# Tuning a nanobody against a bacterial immunity protein

The target was an immunity protein 52 domain-containing protein from Burkholderiaceae, or possibly one domain of it.

Target sequence: MSPASRLGAWTTVAKVLSEAVKIWRPLLATVDTRTYDGVFPDRPGVGWMIYLPTILTEQHVPEARALVSVLDENNKQIGTIVVSVTDAPFSGTDPEHVRSANAIEVRLVDQDLLPRYIDL

Starting nanobody: QVQLQESGGGLVQAGGSLRLSCAASGRTFSNDIVGWFRKAPGKEREFVAAIDFSSGSTYYADSVKGRFAFSRDNAKNTVYLQMNSLKPEDTAVYYCVAIQRLPLNSGGILRIGYWGQGTQVTVSS

Predicted starting complex, target first:
């Protein structure tokens, strides 16, 4: 196993996010959104990953590097995790990572899928 | 800036105990959720335990339930994971993760943004 996996692959981080969502049932959840500037200051950024309580497909968010369904205890989908980077841990100082996260952010806003802080 | 520092790992014989610490600098754990995950060689990362600071509720993986227990010291901004009856299969690097709640107008936003460096636990037979 590579030493670069200290926090784990994106799949491990997505599992952490999924478990938190199942337990606390948030309206929205993110990973690694505080180390870079997003596009829209009035709403949460995407960061490495964002959970939304909506069923999302590649047609909704073609910029996503991965989409992970979050299921409840009855195997019903309660939302989707959208992942911005899958080939390395997210870094807010890597311009390719920030570009990917921001492209997803723009897409979600364009589709009216990313709520403003005031509406949450 | 927020940093998490794990400590308390080490080498212990099977059946022994260790207490892990996760201390935060740069902010307090007021509404945070703090979780522990572990990575053993050749195994997937797995959830170990979490504590919700707002409610005091604790959550444990089945593999550690009854053996591991949380405590906290709010004055020191630190959580502790007491690990008793340790087994060789508990050998791993243990990572602390902090999850923020963002109670802006509606509440219900979680942000996972703080990760520790890890502390090695080795349990010999």
């Amino acid at each position: 196993m590579s030493p670069a996996s200290r926090l784990g692959a994106w799949t491990t981080v997505a599992k952490v996010l999924s478990e938190a969502v199942k337990i606390w049932r948030p309206l929205l959840a993110t990973v690694d959104t505080r180390t870079y500037d997003g596009v829209f200051p009035d709403r949460p950024g995407v960061g490495w990953m964002i959970y939304l309580p909506t069923i999302l497909t590649e047609q909704h968010v073609p910029e996503a590097r991965a989409l992970v369904s979050v299921l409840d205890e009855n195997n019903k989908q309660i939302g989707t995790i959208v992942v911005s980077v899958t080939d390395a841990p997210f870094s807010g100082t890597d311009p390719e990572h920030v570009r990917s996260a921001n492209a997803i952010e723009v897409r979600l806003v364009d589709q009216d899928l990313l709520p403003r802080y005031i509406d949450l | 800036q927020v940093q998490l520092q794990e400590s308390g790992g080490g080498l212990v014989q099977a059946g022994g105990s260790l207490r892990l610490s996760c201390a935060a600098s740069g902010r307090t754990f007021s509404n945070d959720i703090v979780g522990w995950f572990r990575k053993a060689p050749g195994k997937e990362r797995e959830f170990v335990a979490a504590i919700d600071f707002s409610s005091g509720s604790t959550y444990y993986a089945d593999s550690v339930k009854g053996r591991f227990a949380f405590s906290r010291d709010n004055a020191k901004n630190t959580v502790y994971l007491q690990m008793n009856s340790l087994k060789p299969e508990d050998t791993a690097v243990y990572y602390c993760v902090a999850i923020q709640r963002l109670p802006l107008n509606s509440g219900g936003i979680l942000r996972i943004g703080y990760w520790g460096q890890g502390t090695q636990v080795t349990v010999s037979s």

Residues are numbered sequentially along each chain, not by an antibody scheme. Every structure and change in binding described here was computed, not measured.

The site combined a helical surface, including target Val16, Ala20 and Trp24, with an extended stretch from target Leu27 to Arg34 containing a short strand. The binder's third antigen-binding loop, CDR3, lay along this stretch, hydrogen bonding backbone to backbone, while its framework and other loops rested against the helical surface.

## Mutant 1: Gly108

The first mutation put tyrosine in place of the binder's Gly108, a CDR3 residue whose backbone paired with target Leu27. Predicted binding was stronger, and the mutation was kept.

Tyr108 preserved that pairing, lay against target Trp24 and Pro26, and hydrogen bonded to the Trp24 backbone. Its ring probably covered nonpolar surface that glycine, with no side chain, had left exposed.

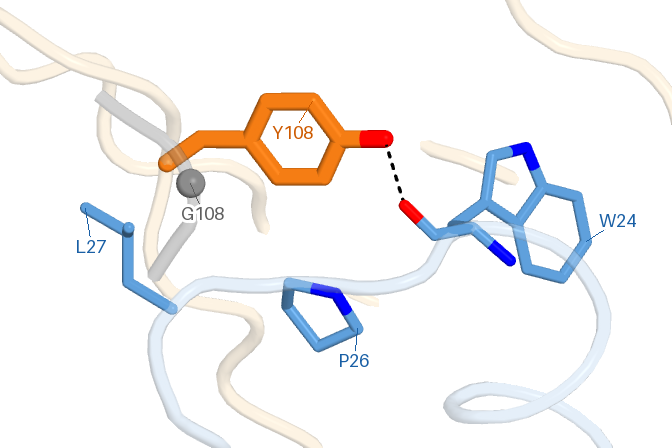
Tyrosine (orange) in place of Gly108 (gray), with target Trp24, Pro26 and Leu27 (blue). Dashes in these pictures mark polar contacts in a single prediction; the text follows the consensus of the predictions, so the two can differ.

## Mutant 2: Arg111

Next came methionine in place of Arg111, whose positive charge sat close to that of target Arg34. Computed binding went down sharply, and arginine stayed.

No reliable bound arrangement emerged, so contacts could not explain the loss. Removing an apparent repulsion was no guarantee of a gain.

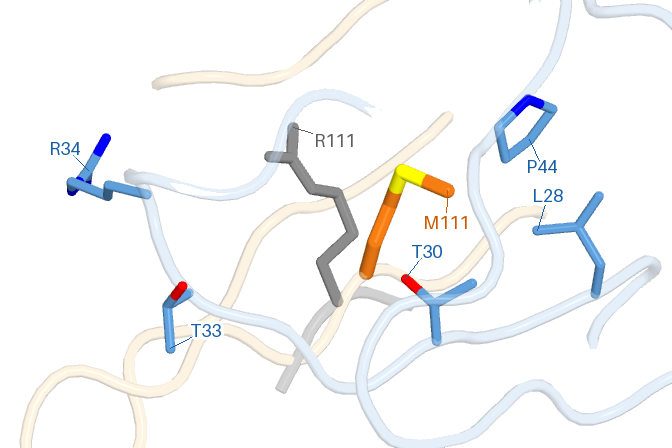
Methionine in place of Arg111, with target Thr30, Thr33 and Arg34.

## Mutant 3: Leu110

This mutant had valine in place of Leu110, which nestled among target Ala20, Pro26 and Ala29 and paired with the backbone of target Leu28 and Thr30. Predicted binding was weaker, so leucine remained.

Valine kept the backbone bonds but no longer reached Ala20. The shorter side chain probably left this hydrophobic recess underfilled.

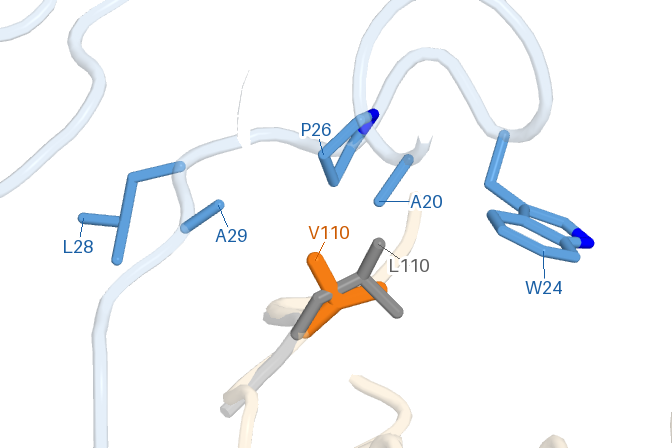
Valine in place of Leu110, with target Ala20, Pro26 and Ala29.

## Mutant 4: Ile112

Aspartate was tried in place of Ile112, which touched target Leu17 and Val31 and made backbone hydrogen bonds with target Thr30 and Asp32. Computed binding went down, and the mutation was dropped.

Asp112 only grazed the target, losing both packing and backbone pairing. Burying a charge among nonpolar groups is costly, which may have kept this part of the loop from settling.

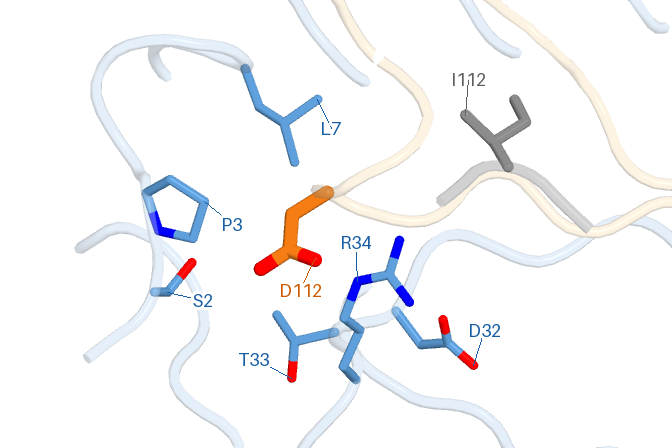
Aspartate in place of Ile112, with target Asp32, Thr33 and Arg34 and the old binder overlaid on the new pose.

## Mutant 5: Arg111

Here tyrosine went in place of Arg111, the neighbor of target Arg34. Predicted binding was essentially unchanged, and arginine was retained.

Tyr111 rested against Arg34 and hydrogen bonded to target Tyr117, while binder Tyr114 lost its own contact with Arg34. The gains and losses may have cancelled.

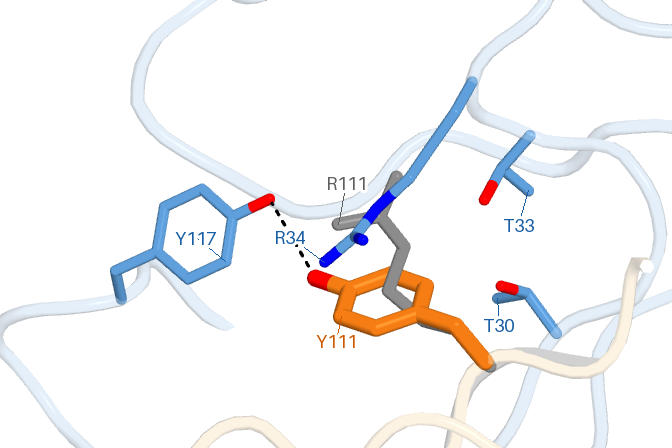
Tyrosine in place of Arg111, with target Arg34 and Tyr117.

## Mutant 6: Gln100

Earlier in CDR3, aspartate was put in place of Gln100, which hydrogen bonded to target Arg34. Computed binding held about level, so glutamine stayed.

Asp100 formed a salt bridge with the same arginine. Charged groups must shed water to pair, and that cost plausibly offset the added attraction.

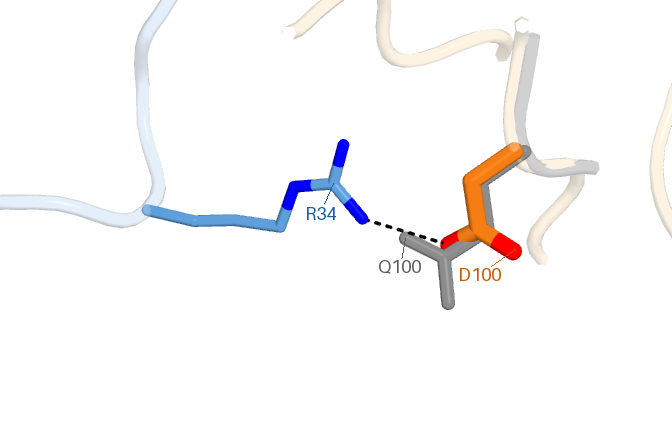
Aspartate in place of Gln100, with target Arg34.

## Mutant 7: Tyr108 and Arg111

This mutant combined phenylalanine in place of Tyr108 with isoleucine in place of Arg111. The tyrosine had engaged target Trp24, Pro26 and Leu27, and the arginine lay near target Arg34. Predicted binding was much weaker, and neither mutation was kept.

There was no dependable pose to interpret. Phenylalanine lacks tyrosine's hydrogen-bonding hydroxyl, and position 111 had already proved sensitive, but the effects could not be separated.

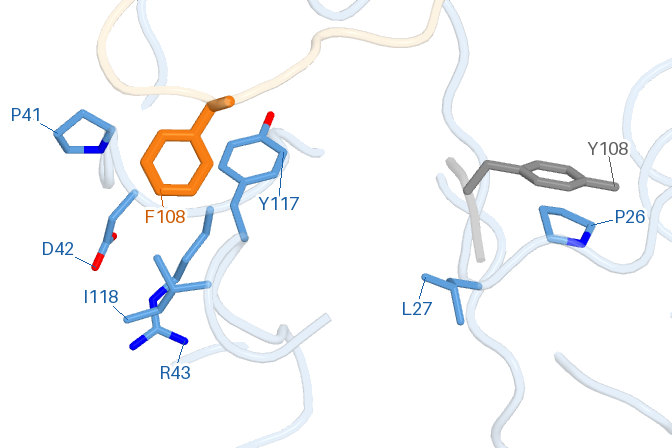
Phenylalanine in place of Tyr108, overlaid on the earlier design's pose, with target Pro26, Leu27 and Tyr117.

## Mutant 8: binder Asp32 and Gly113

Serine in place of the binder's Asp32, in CDR1, came with leucine in place of Gly113. The aspartate had no lasting target contact, and the glycine only brushed the target's own Asp32. Computed binding went up, and both mutations joined Tyr108 in the best design so far.

Ser32 also lacked a steady partner, whereas Leu113 packed against target Asp32 and binder Leu110 gained contact with target Trp24. Leucine looked the likelier contributor, although this mutant could not establish that.

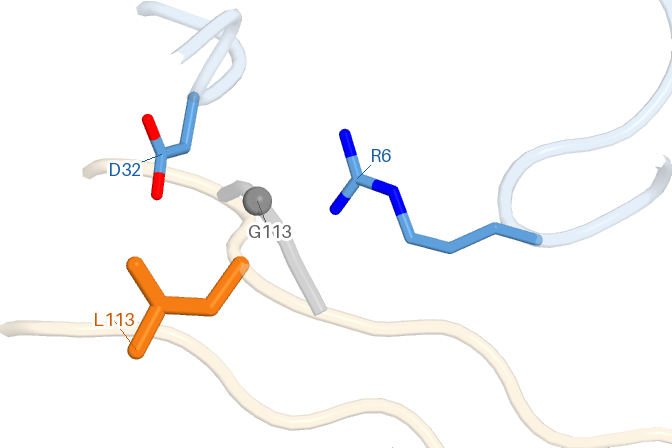
Leucine in place of Gly113, with target Arg6 and Asp32.

## Mutant 9: Tyr114

The next mutation was threonine in place of Tyr114, which by now had no consistent target contact. Predicted binding was stronger, and threonine was carried forward.

Thr114 hydrogen bonded to target Arg6, although binder Phe47 lost contact with target Glu19. Threonine holds its hydroxyl much nearer the backbone than tyrosine does, apparently at a better distance for this arginine.

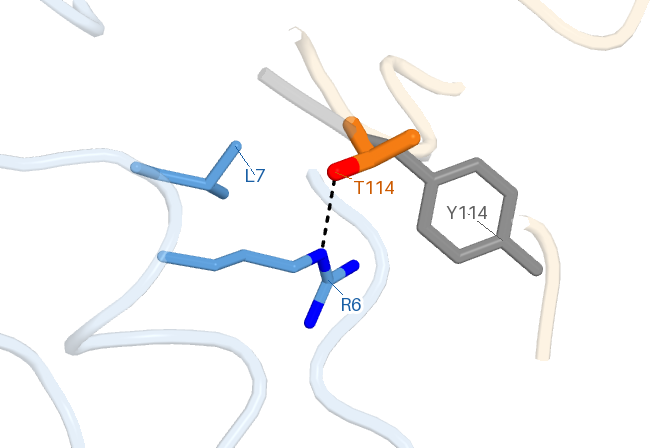
Threonine in place of Tyr114, with target Arg6 and Leu7.

## Mutant 10: Leu110

Phenylalanine was tested in place of Leu110, then in contact with target Ala20, Trp24 and Pro26. Computed binding went down steeply, and leucine stayed.

The ring touched target Trp24, Pro26 and Ala29, and the backbone pairing survived. Like valine, however, phenylalanine missed Ala20, suggesting that the recess needed leucine's shape as well as its hydrophobicity.

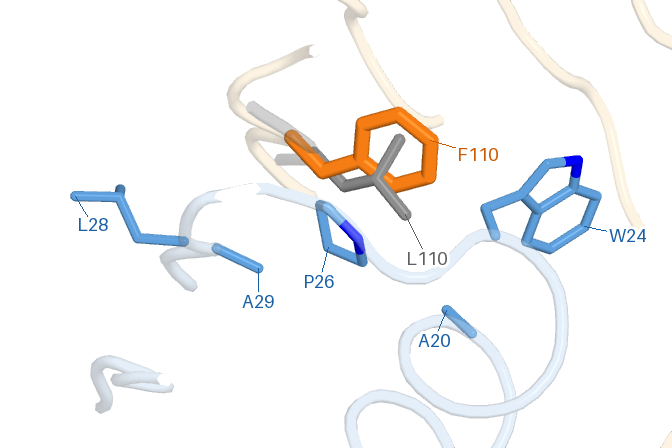
Phenylalanine in place of Leu110, with target Ala20, Trp24, Pro26 and Ala29.

## Mutant 11: Ile112

This mutant carried tyrosine in place of Ile112, which now sat against target Val16 and Leu17 while pairing with target Thr30 and Asp32. Predicted binding was weaker, and isoleucine was retained.

Tyr112 lay along target Asp32, Thr33 and Arg34 instead, giving up the Thr30 bond. Despite new contacts elsewhere, binder Leu110 lost target Ala20 and Trp24. The ring was probably too bulky for isoleucine's space.

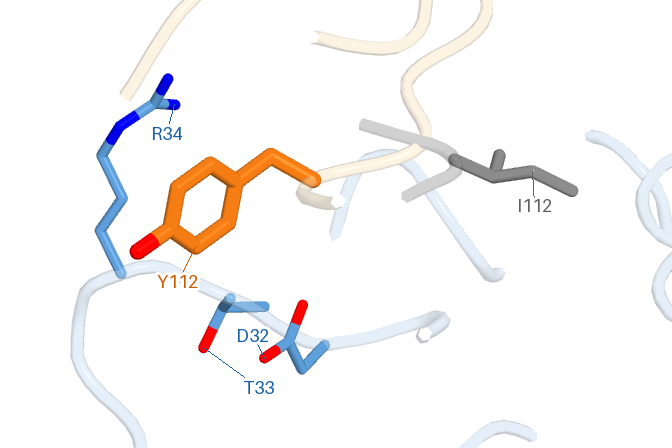
Tyrosine in place of Ile112, with target Asp32, Thr33 and Arg34 and the old binder overlaid on the new pose.

## Mutant 12: Thr114

Tryptophan went in place of Thr114, the hydrogen-bond partner of target Arg6. Computed binding went down, so threonine remained.

Like the original tyrosine, Trp114 found no stable contact. Losing the Arg6 bond was the likely cost, with the large ring offering little in return.

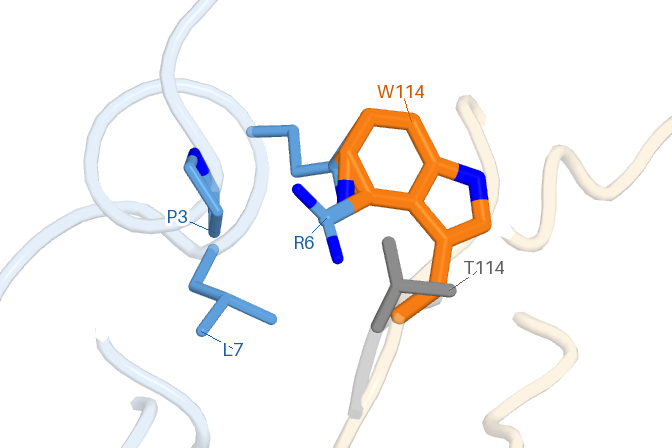
Tryptophan in place of Thr114, with target Pro3, Arg6 and Leu7.

## Mutant 13: Ile112 and Thr114

Arginine in place of Ile112 was paired with valine in place of Thr114. The isoleucine had contacted target Val16, Leu17, Thr30 and Asp32, and the threonine target Arg6. Predicted binding was far weaker, and both mutations were discarded.

The binder shifted, Arg112 only skimmed Thr30 and Asp32, and Val114 had no steady partner. A charge at a hydrophobic position and a missing hydroxyl could each have contributed.

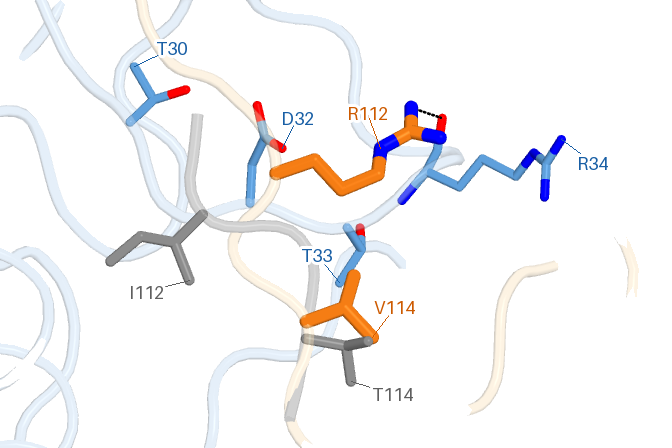
Arginine in place of Ile112 and valine in place of Thr114, with target Thr30 and Asp32 and the old binder overlaid on the new pose.

## Mutant 14: Leu113

Alanine was put in place of Leu113, which leaned on target Asp32. Computed binding went down a long way, and leucine was kept.

Ala113 made no lasting target contact. Since binder Ser32 was still present, this result showed that the leucine side chain mattered in its own right, probably through its reach.

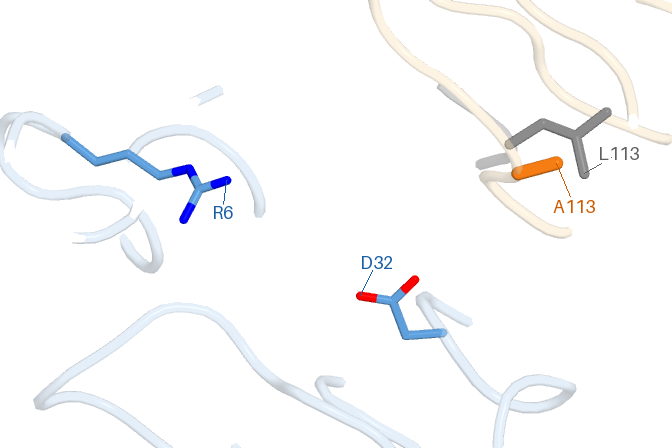
Alanine in place of Leu113, with target Arg6 and Asp32.

## Mutant 15: Leu113

Another mutant placed isoleucine in place of Leu113, again at the contact with target Asp32. Predicted binding was weaker, leaving the best design so far unchanged.

Ile113 still packed against Asp32, so the contacts did not explain the difference. Branching next to the backbone may have suited the loop less well.

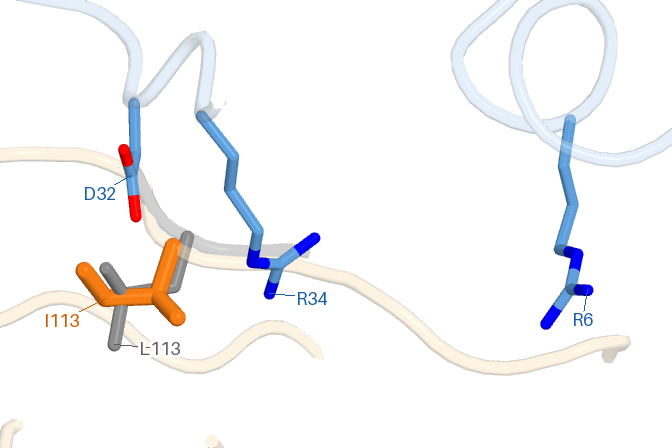
Isoleucine in place of Leu113, with target Arg6, Asp32 and Arg34.

## Mutant 16: Arg111

Leucine was tried in place of Arg111, which in the best design so far lay against target Asp32. Computed binding went down greatly, and arginine stayed.

The binder adopted a different pose, with Leu111 pairing with the backbone of target Thr30. Methionine had also fared badly here while tyrosine was tolerated, hinting that the position favored a long side chain with a polar tip.

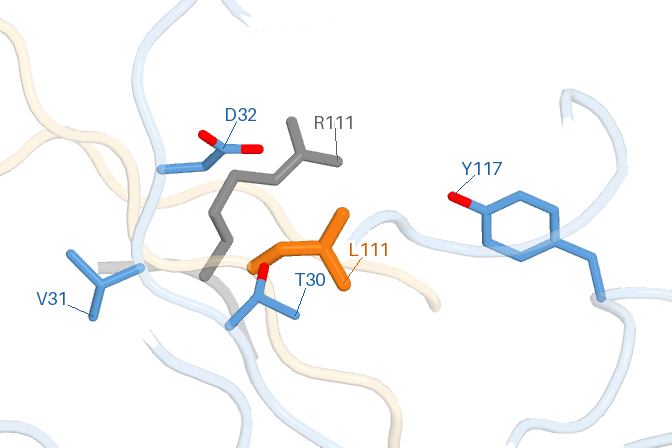
Leucine in place of Arg111, with target Thr30, Val31, Asp32 and Tyr117.

## The final design

Mutant 9 was the best overall, with serine in place of the binder's Asp32, tyrosine in place of Gly108, leucine in place of Gly113 and threonine in place of Tyr114. Its predicted binding was much stronger than the starting nanobody's, and its interface was modelled with confidence.

Final sequence: QVQLQESGGGLVQAGGSLRLSCAASGRTFSNSIVGWFRKAPGKEREFVAAIDFSSGSTYYADSVKGRFAFSRDNAKNTVYLQMNSLKPEDTAVYYCVAIQRLPLNSGYILRILTWGQGTQVTVSS

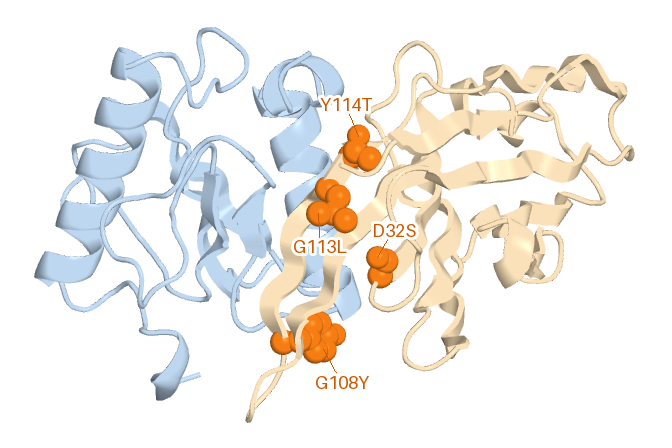
The whole final complex, with the target in pale blue, the binder in pale orange and side chains that differ from the start as orange spheres.

## What this target wants from a binder

The predictions favored a CDR3 that paired its backbone with target Leu27, Leu28, Thr30 and Asp32 while fitting aliphatic side chains against the neighboring helix. That meant leucine at binder position 110, reaching target Ala20, and isoleucine at 112, against target Val16 and Leu17.

Around that core, they favored tyrosine at 108 to cover target Trp24 and Pro26, leucine at 113 against target Asp32, and a small hydroxyl-bearing threonine at 114 for target Arg6. Position 111 accepted arginine or tyrosine, and position 100 glutamine or aspartate. Binder framework residues such as Phe37, Tyr59 and Trp115 covered the helical surface, and binder Glu44 formed a salt bridge with target Lys15, but none of these was varied.

The predictions argued against valine or phenylalanine at 110, charge or a bulky ring at 112, aliphatic replacements at 111, alanine or isoleucine at 113, and large aromatics at 114. On this surface, computed binding appeared to reward side chains of fitting length and shape more than improved charge pairing around target Arg34.